User: My target is a FlgN family protein from Desulfonatronospira: MKDGPACLDIALELGREELTHLQEANLDEAERLSLKRKDVMDRAFAAPPVQEKDEFLEKLDRLQNLQNRITASARELHATLSQELKKIRTENKRFTGYRKASTVTPMFNAKLHKKG

My starting design is a 79-residue minibinder: MDPKIKKIIESMDMSEDDKEELIQIFEDPANGKDTKGELQKFLKNRLDKAEGKEKREQVEQQIKQITFLFNLVEPDANQ

This is the structural model for those sequences.
């Protein structure tokens, strides 16, 4: 149904949205988009061989560069959240029960205001 | 080999030694040896060296892409 180049275009769009959500720390949405992108890539690789290899390869090169950027952004976010968690553990004495960061797994970094 | 394929391989997140070995596999179907078998051995070795879940997932994605690129270059082998 869809050819390989069309699947790569969809994967590129999904990856750009994934990168945006990573930059905004929307991990649930980024993971959901990542799973969709992998499914679309599997379909691209399972499609019949394309006649225009140059076009397919150019899009694949773009996708590889986007993947590298997504990986780098995810690593930076993970490092940032790990540092925030370390700060919370150091300062966390009287904090109890407050849940604020429902858009991102809290990782104990969103508990600055507690009813304690 | 198609320079675009070489560029894609060089962009992958792997060591320079692994990139050179992979490029040799793509460029030289040497001496009637089973080039596909050499590729499978290379890919298995990379997976065996991958430490941790995150690295293994990365290598698994690379394997899918490399396998596709190899089949793209040699689609005629199987009519």
């Amino acid at each position: 149904m869809k050819d390989g180049p069309a699947c790569l275009d969809i994967a590129l769009e999904l990856g750009r949205e994934e990168l945006t959500h990573l930059q905004e720390a929307n991990l649930d949405e980024a993971e959901r988009l990542s799973l969709k992108r992998k499914d679309v890539m599997d379909r691209a690789f399972a499609a019949p061989p394309v006649q225009e290899k140059d076009e397919f390869l150019e899009k694949l090169d773009r996708l590889q560069n986007l993947q590298n950027r997504i990986t780098a952004s995810a690593r930076e976010l993970h490092a940032t959240l790990s540092q925030e968690l370390k700060k919370i553990r150091t300062e966390n004495k009287r904090f109890t029960g407050y849940r604020k960061a429902s858009t991102v797994t809290p990782m104990f970094n969103a508990k600055l205001h507690k009813k304690g | 080999m198609d320079p675009k394929i070489k560029k894609i391989i060089e962009s992958m997140d792997m060591s320079e030694d692994d990139k050179e070995e992979l490029i040799q596999i793509f460029e030289d179907p040497a001496n009637g040896k089973d080039t596909k078998g050499e590729l499978q051995k290379f890919l298995k070795n990379r997976l065996d060296k991958a430490e941790g879940k995150e690295k293994r997932e990365q290598v698994e994605q690379q394997i899918k892409q490399i396998t596709f690129l190899f089949n793209l270059v040699e689609p005629d082998a199987n009519q």

Where does it sit?

Advisor: Binder helices 1 and 4 lie against a mostly helical target surface, where hydrophobic Phe45, Phe56, Leu57 and Leu60 are bordered by polar residues including Lys38, Asp42, Lys53, Asp54, Asp61 and Gln64. All structures and outcomes here are computed, and none is confirmed by experiment.

User: Binder Gln61 touches target Lys38, Phe68 meets target Phe45 and Phe56, and Leu72 meets target Lys53 and Leu57. After Gln61Leu, Phe68Leu and Leu72Met, how well does it bind?

Advisor: Probably less well, so the starting design remains our baseline, the best so far. Leu68 adds target Leu60, and Met72 adds target Phe56 and a backbone hydrogen bond to target Lys53. However, Leu61 has no lasting partner and binder Gln65 leaves target Leu60, losses that may outweigh the gains.

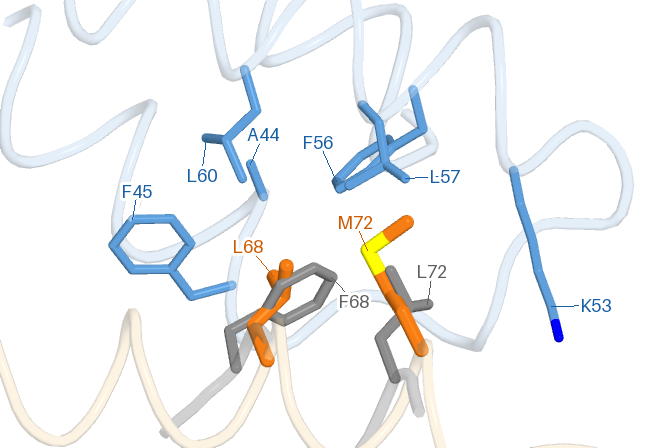
Leu72Met and Phe68Leu near target Phe45, Phe56 and Leu57, with old side chains gray, new ones orange and target residues blue. Throughout, dashed lines are the polar contacts of just the one model drawn; the text counts only contacts that most of the models share.

User: Binder Lys4 pairs with target Asp54 and touches target Leu57, Lys64 pairs with target Asp42, and Gln65 contacts target Phe45, Leu60 and Gln64. Rate Lys4Tyr, Lys64Met and Gln65Asn: helps, hurts, or neutral?

Advisor: Hurts badly, by prediction. The variant has no reliable placement on the target, perhaps because neither tyrosine nor methionine can keep a salt bridge.

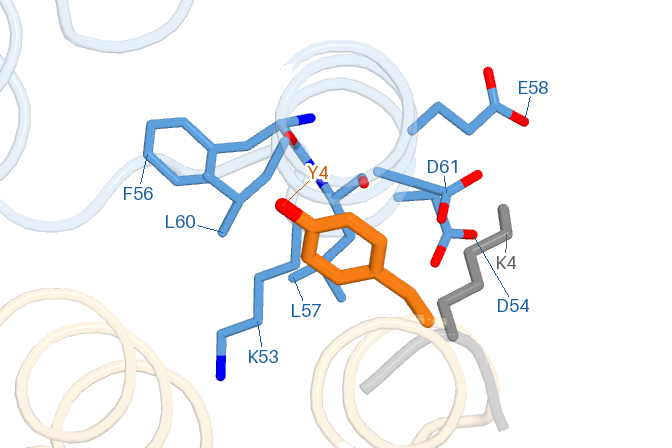
Lys4Tyr overlaid on the baseline pose, near target Asp54 and Leu57.

User: Binder Lys7 forms a salt bridge with target Asp61, Met12 grazes target Gln64, and Gln61 rests on target Lys38. Do Lys7Asn, Met12Val and Gln61Met make a better binder?

Advisor: No, it is predicted to be about the same, and the baseline stays. Met61 spans target Lys38, Met41 and Phe45, while Asn7 loses the salt bridge and Val12 stays marginal. Added packing and lost charge pairing may cancel.

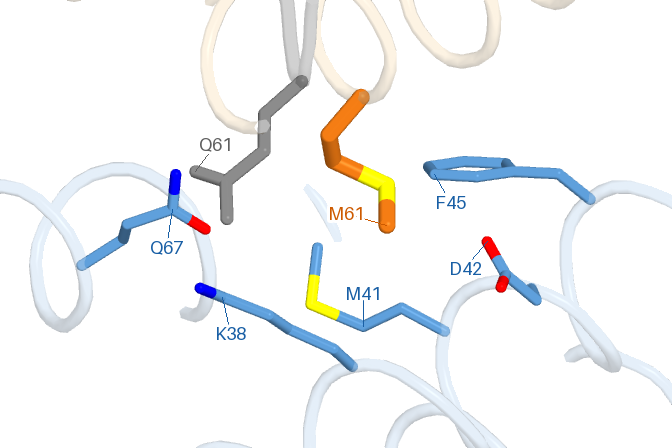
Gln61Met beside target Lys38, Met41 and Phe45.

User: Binder Lys4 contacts target Asp54 and Leu57, Met12 skims target Gln64, and Gln61 meets target Lys38. Briefly, how do Lys4Arg, Met12Trp and Gln61Asn change binding?

Advisor: They sharply erode predicted binding, leaving no dependable pose. Arginine preserves the charge, so bulky tryptophan or shorter asparagine seems more suspect, though neither is tested alone.

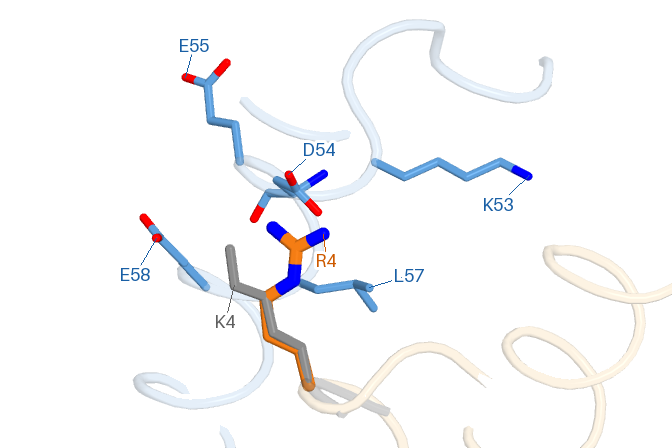
Lys4Arg overlaid on the baseline pose, near target Asp54 and Leu57.

User: Binder Ser11 touches target Gln64 and makes a backbone hydrogen bond with target Asn68. Phe68 sits on target Phe45 and Phe56, and Leu69 brushes target Leu57 and Leu60. So if I introduce Ser11Ala, Phe68Glu and Leu69Phe, does binding go down?

Advisor: Yes, it is expected to drop steeply, and no clear binding arrangement emerges. One plausible cause is the cost of burying a charged glutamate against two aromatic rings.

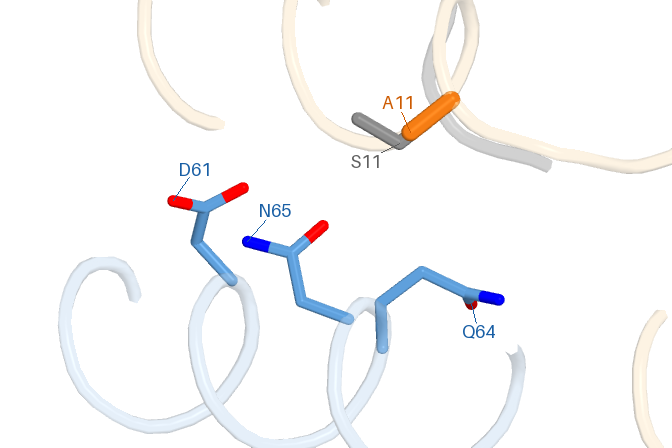
Ser11Ala overlaid on the baseline pose, near target Asp61, Gln64 and Asn65.

User: Binder Asp2 lies near the like-charged target Asp54, which binder Lys4 pairs with, and Phe68 covers target Phe45 and Phe56. After Asp2Trp, Lys4Tyr and Phe68Ser, how well does it bind?

Advisor: Probably far less well, with its position on the target uncertain. Giving up a salt bridge and a hydrophobic side chain together may cost more than relieving the repulsion saves.

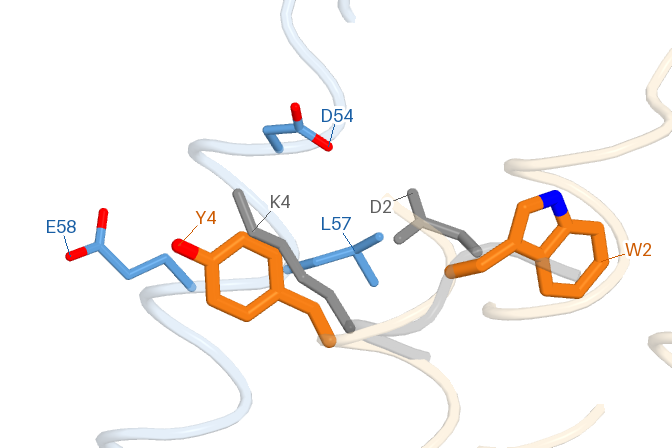
Lys4Tyr and Asp2Trp near target Asp54, Leu57 and Glu58.

User: Binder Asp2 neighbors target Asp54, while Lys7 and Lys64 pair with target Asp61 and Asp42, respectively. How would you rate Asp2Val, Lys7His and Lys64Phe?

Advisor: They hurt greatly in the prediction, which settles on no convincing pose. Two target aspartates lose their lysine partners, suggesting that these charge pairs help orient the binder.

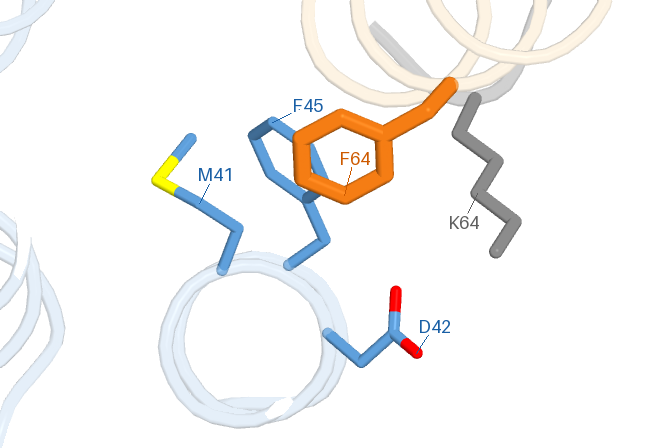
Lys64Phe overlaid on the baseline pose, near target Met41, Asp42 and Phe45.

User: Binder Lys4 contacts target Asp54 and Leu57, Gln61 touches target Lys38, and Phe68 meets target Phe45 and Phe56. Do Lys4Arg, Gln61Met and Phe68Val make a better binder?

Advisor: Yes, they are predicted to, and this variant becomes the baseline. Arg4 keeps lysine's contacts and also packs against target Asp54, whose unfavorable closeness to binder Asp2 disappears. Met61 reaches target Lys38, Met41 and Phe45, and Val68 still touches both rings. Broader packing with the salt bridges intact may explain the gain, but no single replacement can take the credit.

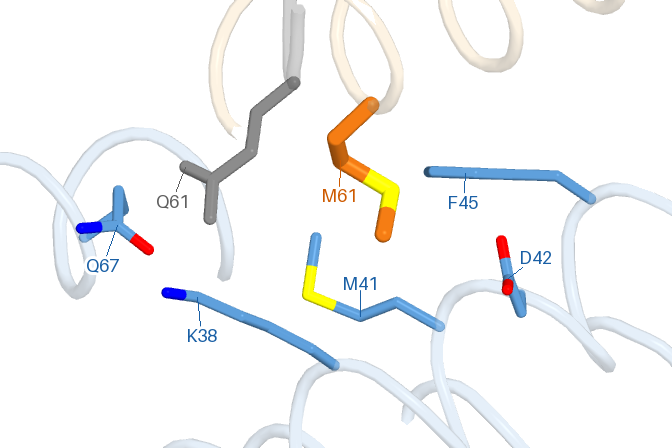
Gln61Met among target Lys38, Met41, Asp42 and Phe45.

User: Now binder Ile5 rests on target Leu57, Lys64 on target Asp42 and Phe45, and Leu69 on target Leu60. What do Ile5Leu, Lys64Arg and Leu69Arg do to binding?

Advisor: They severely weaken modelled binding, and the variant cannot be placed with confidence. The first two replacements are conservative, so the likeliest problem is Arg69 bringing charge to a hydrophobic contact.

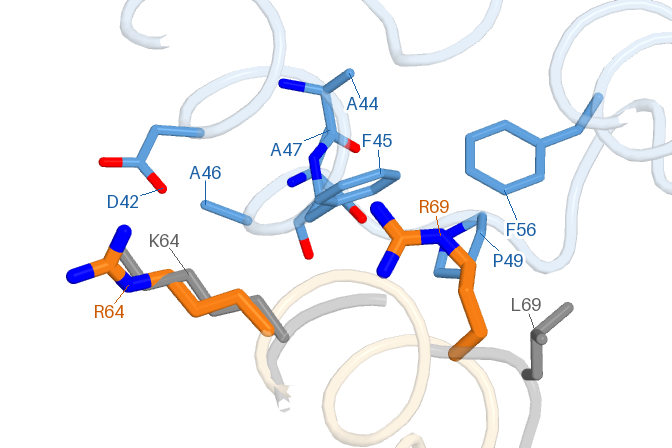
Leu69Arg and Lys64Arg overlaid on the baseline pose, near target Asp42, Phe45 and Phe56.

User: Binder Glu60, Gln62 and Pro75 have no consistent target partners. If I introduce Glu60Lys, Gln62Asn and Pro75Ala, does binding go down?

Advisor: No, predicted binding goes up, and all three join the baseline. None makes a lasting contact itself, but binder Asp2 and Asp76 gain salt bridges to target Lys53, which also ends up near the like-charged binder Arg4. Removing proline might let the end of helix 4 position Asp76 better, although that replacement is not isolated.

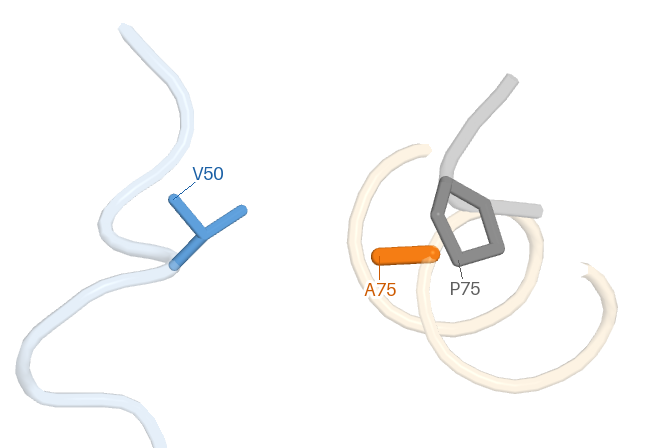
Pro75Ala near target Val50.

User: Binder Gln65 lies against target Phe45 and Leu60 and hydrogen-bonds to target Gln64, while binder Leu43 and Asn71 make no regular contact. After Leu43Asn, Gln65Lys and Asn71Glu, how well does it bind?

Advisor: Probably much less well than the baseline. Lys65 keeps target Phe45 and the hydrogen bond, but both it and binder Leu69 lose target Leu60. Glu71 only grazes target Pro48, and binder Ser11 gains a hydrogen bond to target Gln64. The lost packing may matter, and polar Asn43 could also unsettle the binder's own fold.

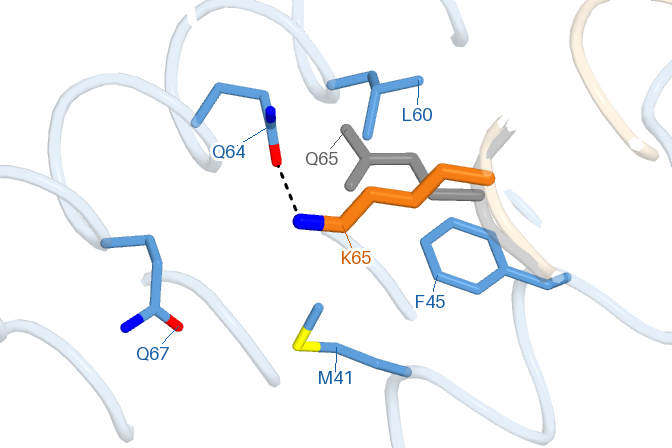
Gln65Lys beside target Phe45, Leu60 and Gln64.

User: Binder Lys36 and Glu74 lack stable target contacts, while Gln65 has those same three partners. Do Lys36Arg, Gln65Lys and Glu74Tyr help, hurt, or neither?

Advisor: They hurt, according to the prediction. Arg36 and Tyr74 find no partners, and Lys65 again keeps the hydrogen bond but loses target Leu60. The repeated loss suggests that neutral glutamine suits this hydrophobic edge better than lysine.

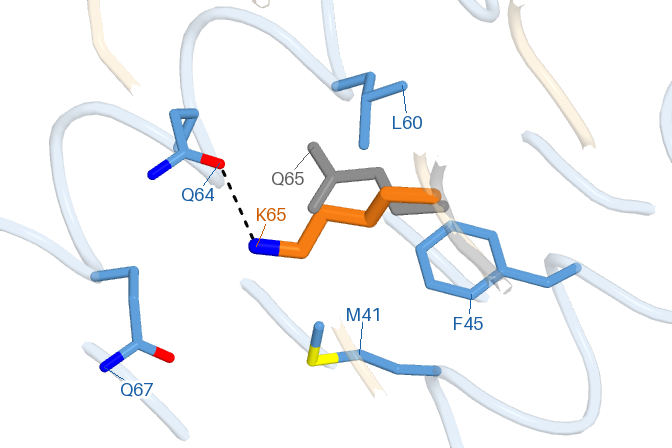
Gln65Lys with target Met41, Phe45, Leu60 and Gln64.

User: Binder Arg4 contacts target Asp54 and Leu57, Val68 touches target Phe45 and Phe56, and the binder's own Lys53 has no steady partner. Do Arg4Tyr, Lys53Met and Val68His make a better binder?

Advisor: No, a far worse one by prediction, with no trustworthy pose. Tyrosine cannot form the salt bridge, and histidine puts polar atoms against the aromatic patch, so either could contribute.

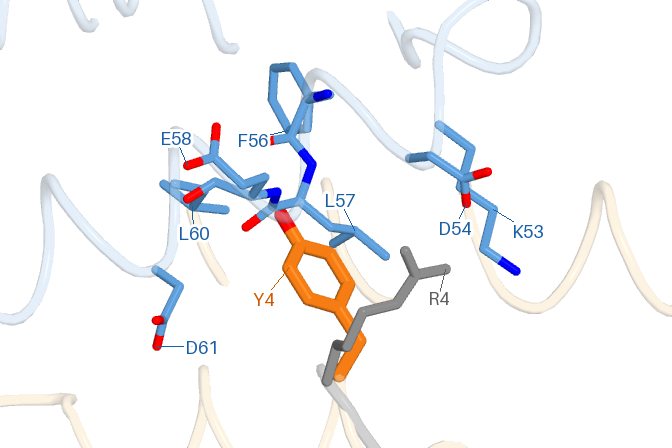
Arg4Tyr overlaid on the baseline pose, near target Lys53, Asp54 and Leu57.

User: Binder Ile8 nestles against target Leu60 and Asp61, Met12 brushes target Gln64, and binder Lys53 makes no lasting contact. How do Ile8Ser, Met12Leu and Lys53Asp change binding?

Advisor: They erode computed binding. Ser8 hydrogen-bonds to target Gln64 but gives up isoleucine's packing, and Leu12 stays peripheral. Binder Leu69 loses target Leu60, and binder Ser11 trades its bond to target Asn68 for contact with target Gln64. The gains, including binder Ala75 touching target Val50, apparently cannot replace the hydrophobic cover.

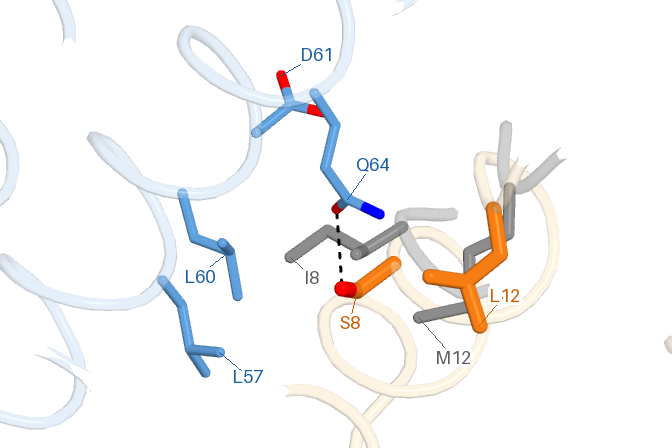
Ile8Ser and Met12Leu near target Leu60, Asp61 and Gln64.

User: Binder Arg4 and Asp76 pair with target Asp54 and Lys53, respectively, and Gln65 hydrogen-bonds to target Gln64. If I introduce Arg4Lys, Gln65Leu and Asp76Glu, does binding go down?

Advisor: Yes, predicted binding drops sharply. Glu76 keeps its salt bridge, but Lys4 retains only target Leu57, and Leu65 touches target Phe45 and Leu60 without the hydrogen bond. Binder Asp2 again approaches target Asp54, and binder Leu69 leaves target Leu60. These setbacks seem to outweigh gains such as a salt bridge from binder Glu57 to target Lys38.

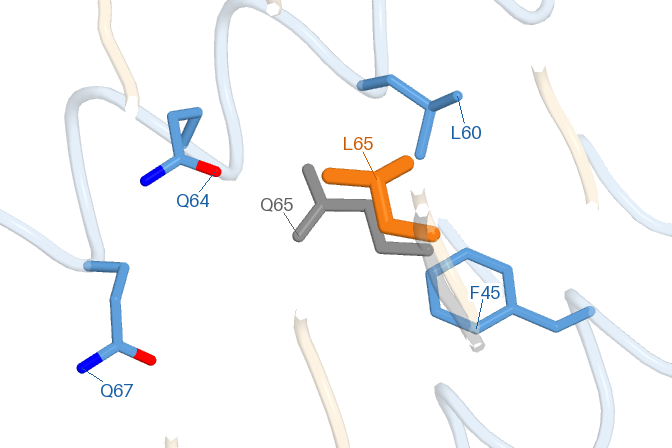
Gln65Leu beside target Phe45, Leu60 and Gln64.

User: Binder Asp2 pairs with target Lys53, Ile8 rests on target Leu60 and Asp61, and binder Lys53 has no regular partner. After Asp2Pro, Ile8Met and Lys53Arg, how well does it bind?

Advisor: Probably far less well, so the baseline stands. There is no reliable pose to show why, though proline removes a charge pair and methionine may fit less neatly than branched isoleucine.

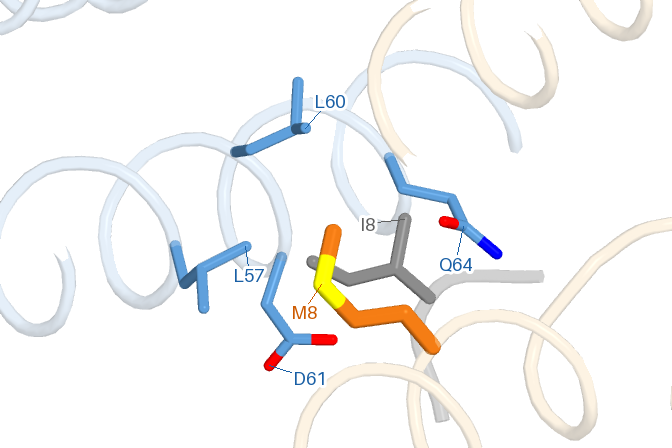
Ile8Met overlaid on the baseline pose, near target Leu57, Leu60 and Asp61.

User: Which design is best overall?

Advisor: The one carrying Lys4Arg, Glu60Lys, Gln61Met, Gln62Asn, Phe68Val and Pro75Ala: MDPRIKKIIESMDMSEDDKEELIQIFEDPANGKDTKGELQKFLKNRLDKAEGKEKREQVKMNIKQITVLFNLVEADANQ

It is predicted to bind far better than the start, with a confidently modelled interface.

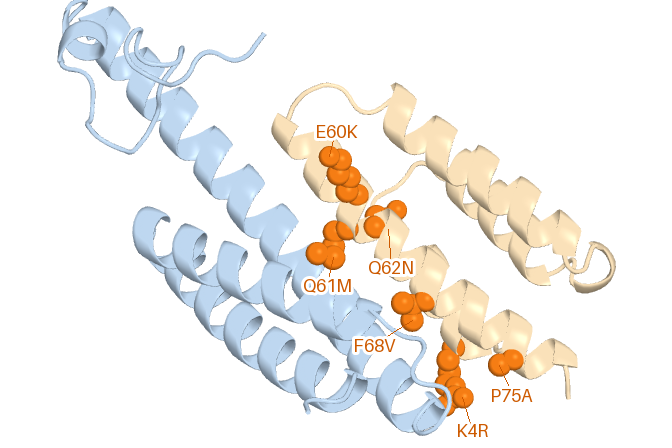
The whole final complex, with the target pale blue, the binder pale orange and side chains that differ from the start as orange spheres.

User: What does this target want from a binder?

Advisor: The predictions favor a hydrophobic center ringed by matched charges. Binder Ile5, Ile8, Leu69 and Leu72 cover target Leu57 and Leu60. Binder Val68 gives target Phe45 and Phe56 a nonpolar partner, which need not be aromatic, and the long, flexible binder Met61 reaches target Met41 and Phe45. Binder Gln65 combines packing with a hydrogen bond to target Gln64.

Around that center, they favor positive side chains at binder positions 4, 7 and 64, facing target Asp54, Asp61 and Asp42, and acidic ones at binder positions 2 and 76, facing target Lys53.

They argue against tyrosine at binder position 4, polar or charged side chains at 8, 68 or 69, and replacing binder Gln65 or Lys64. Since every variant combines replacements, these preferences are inferred from groups of changes.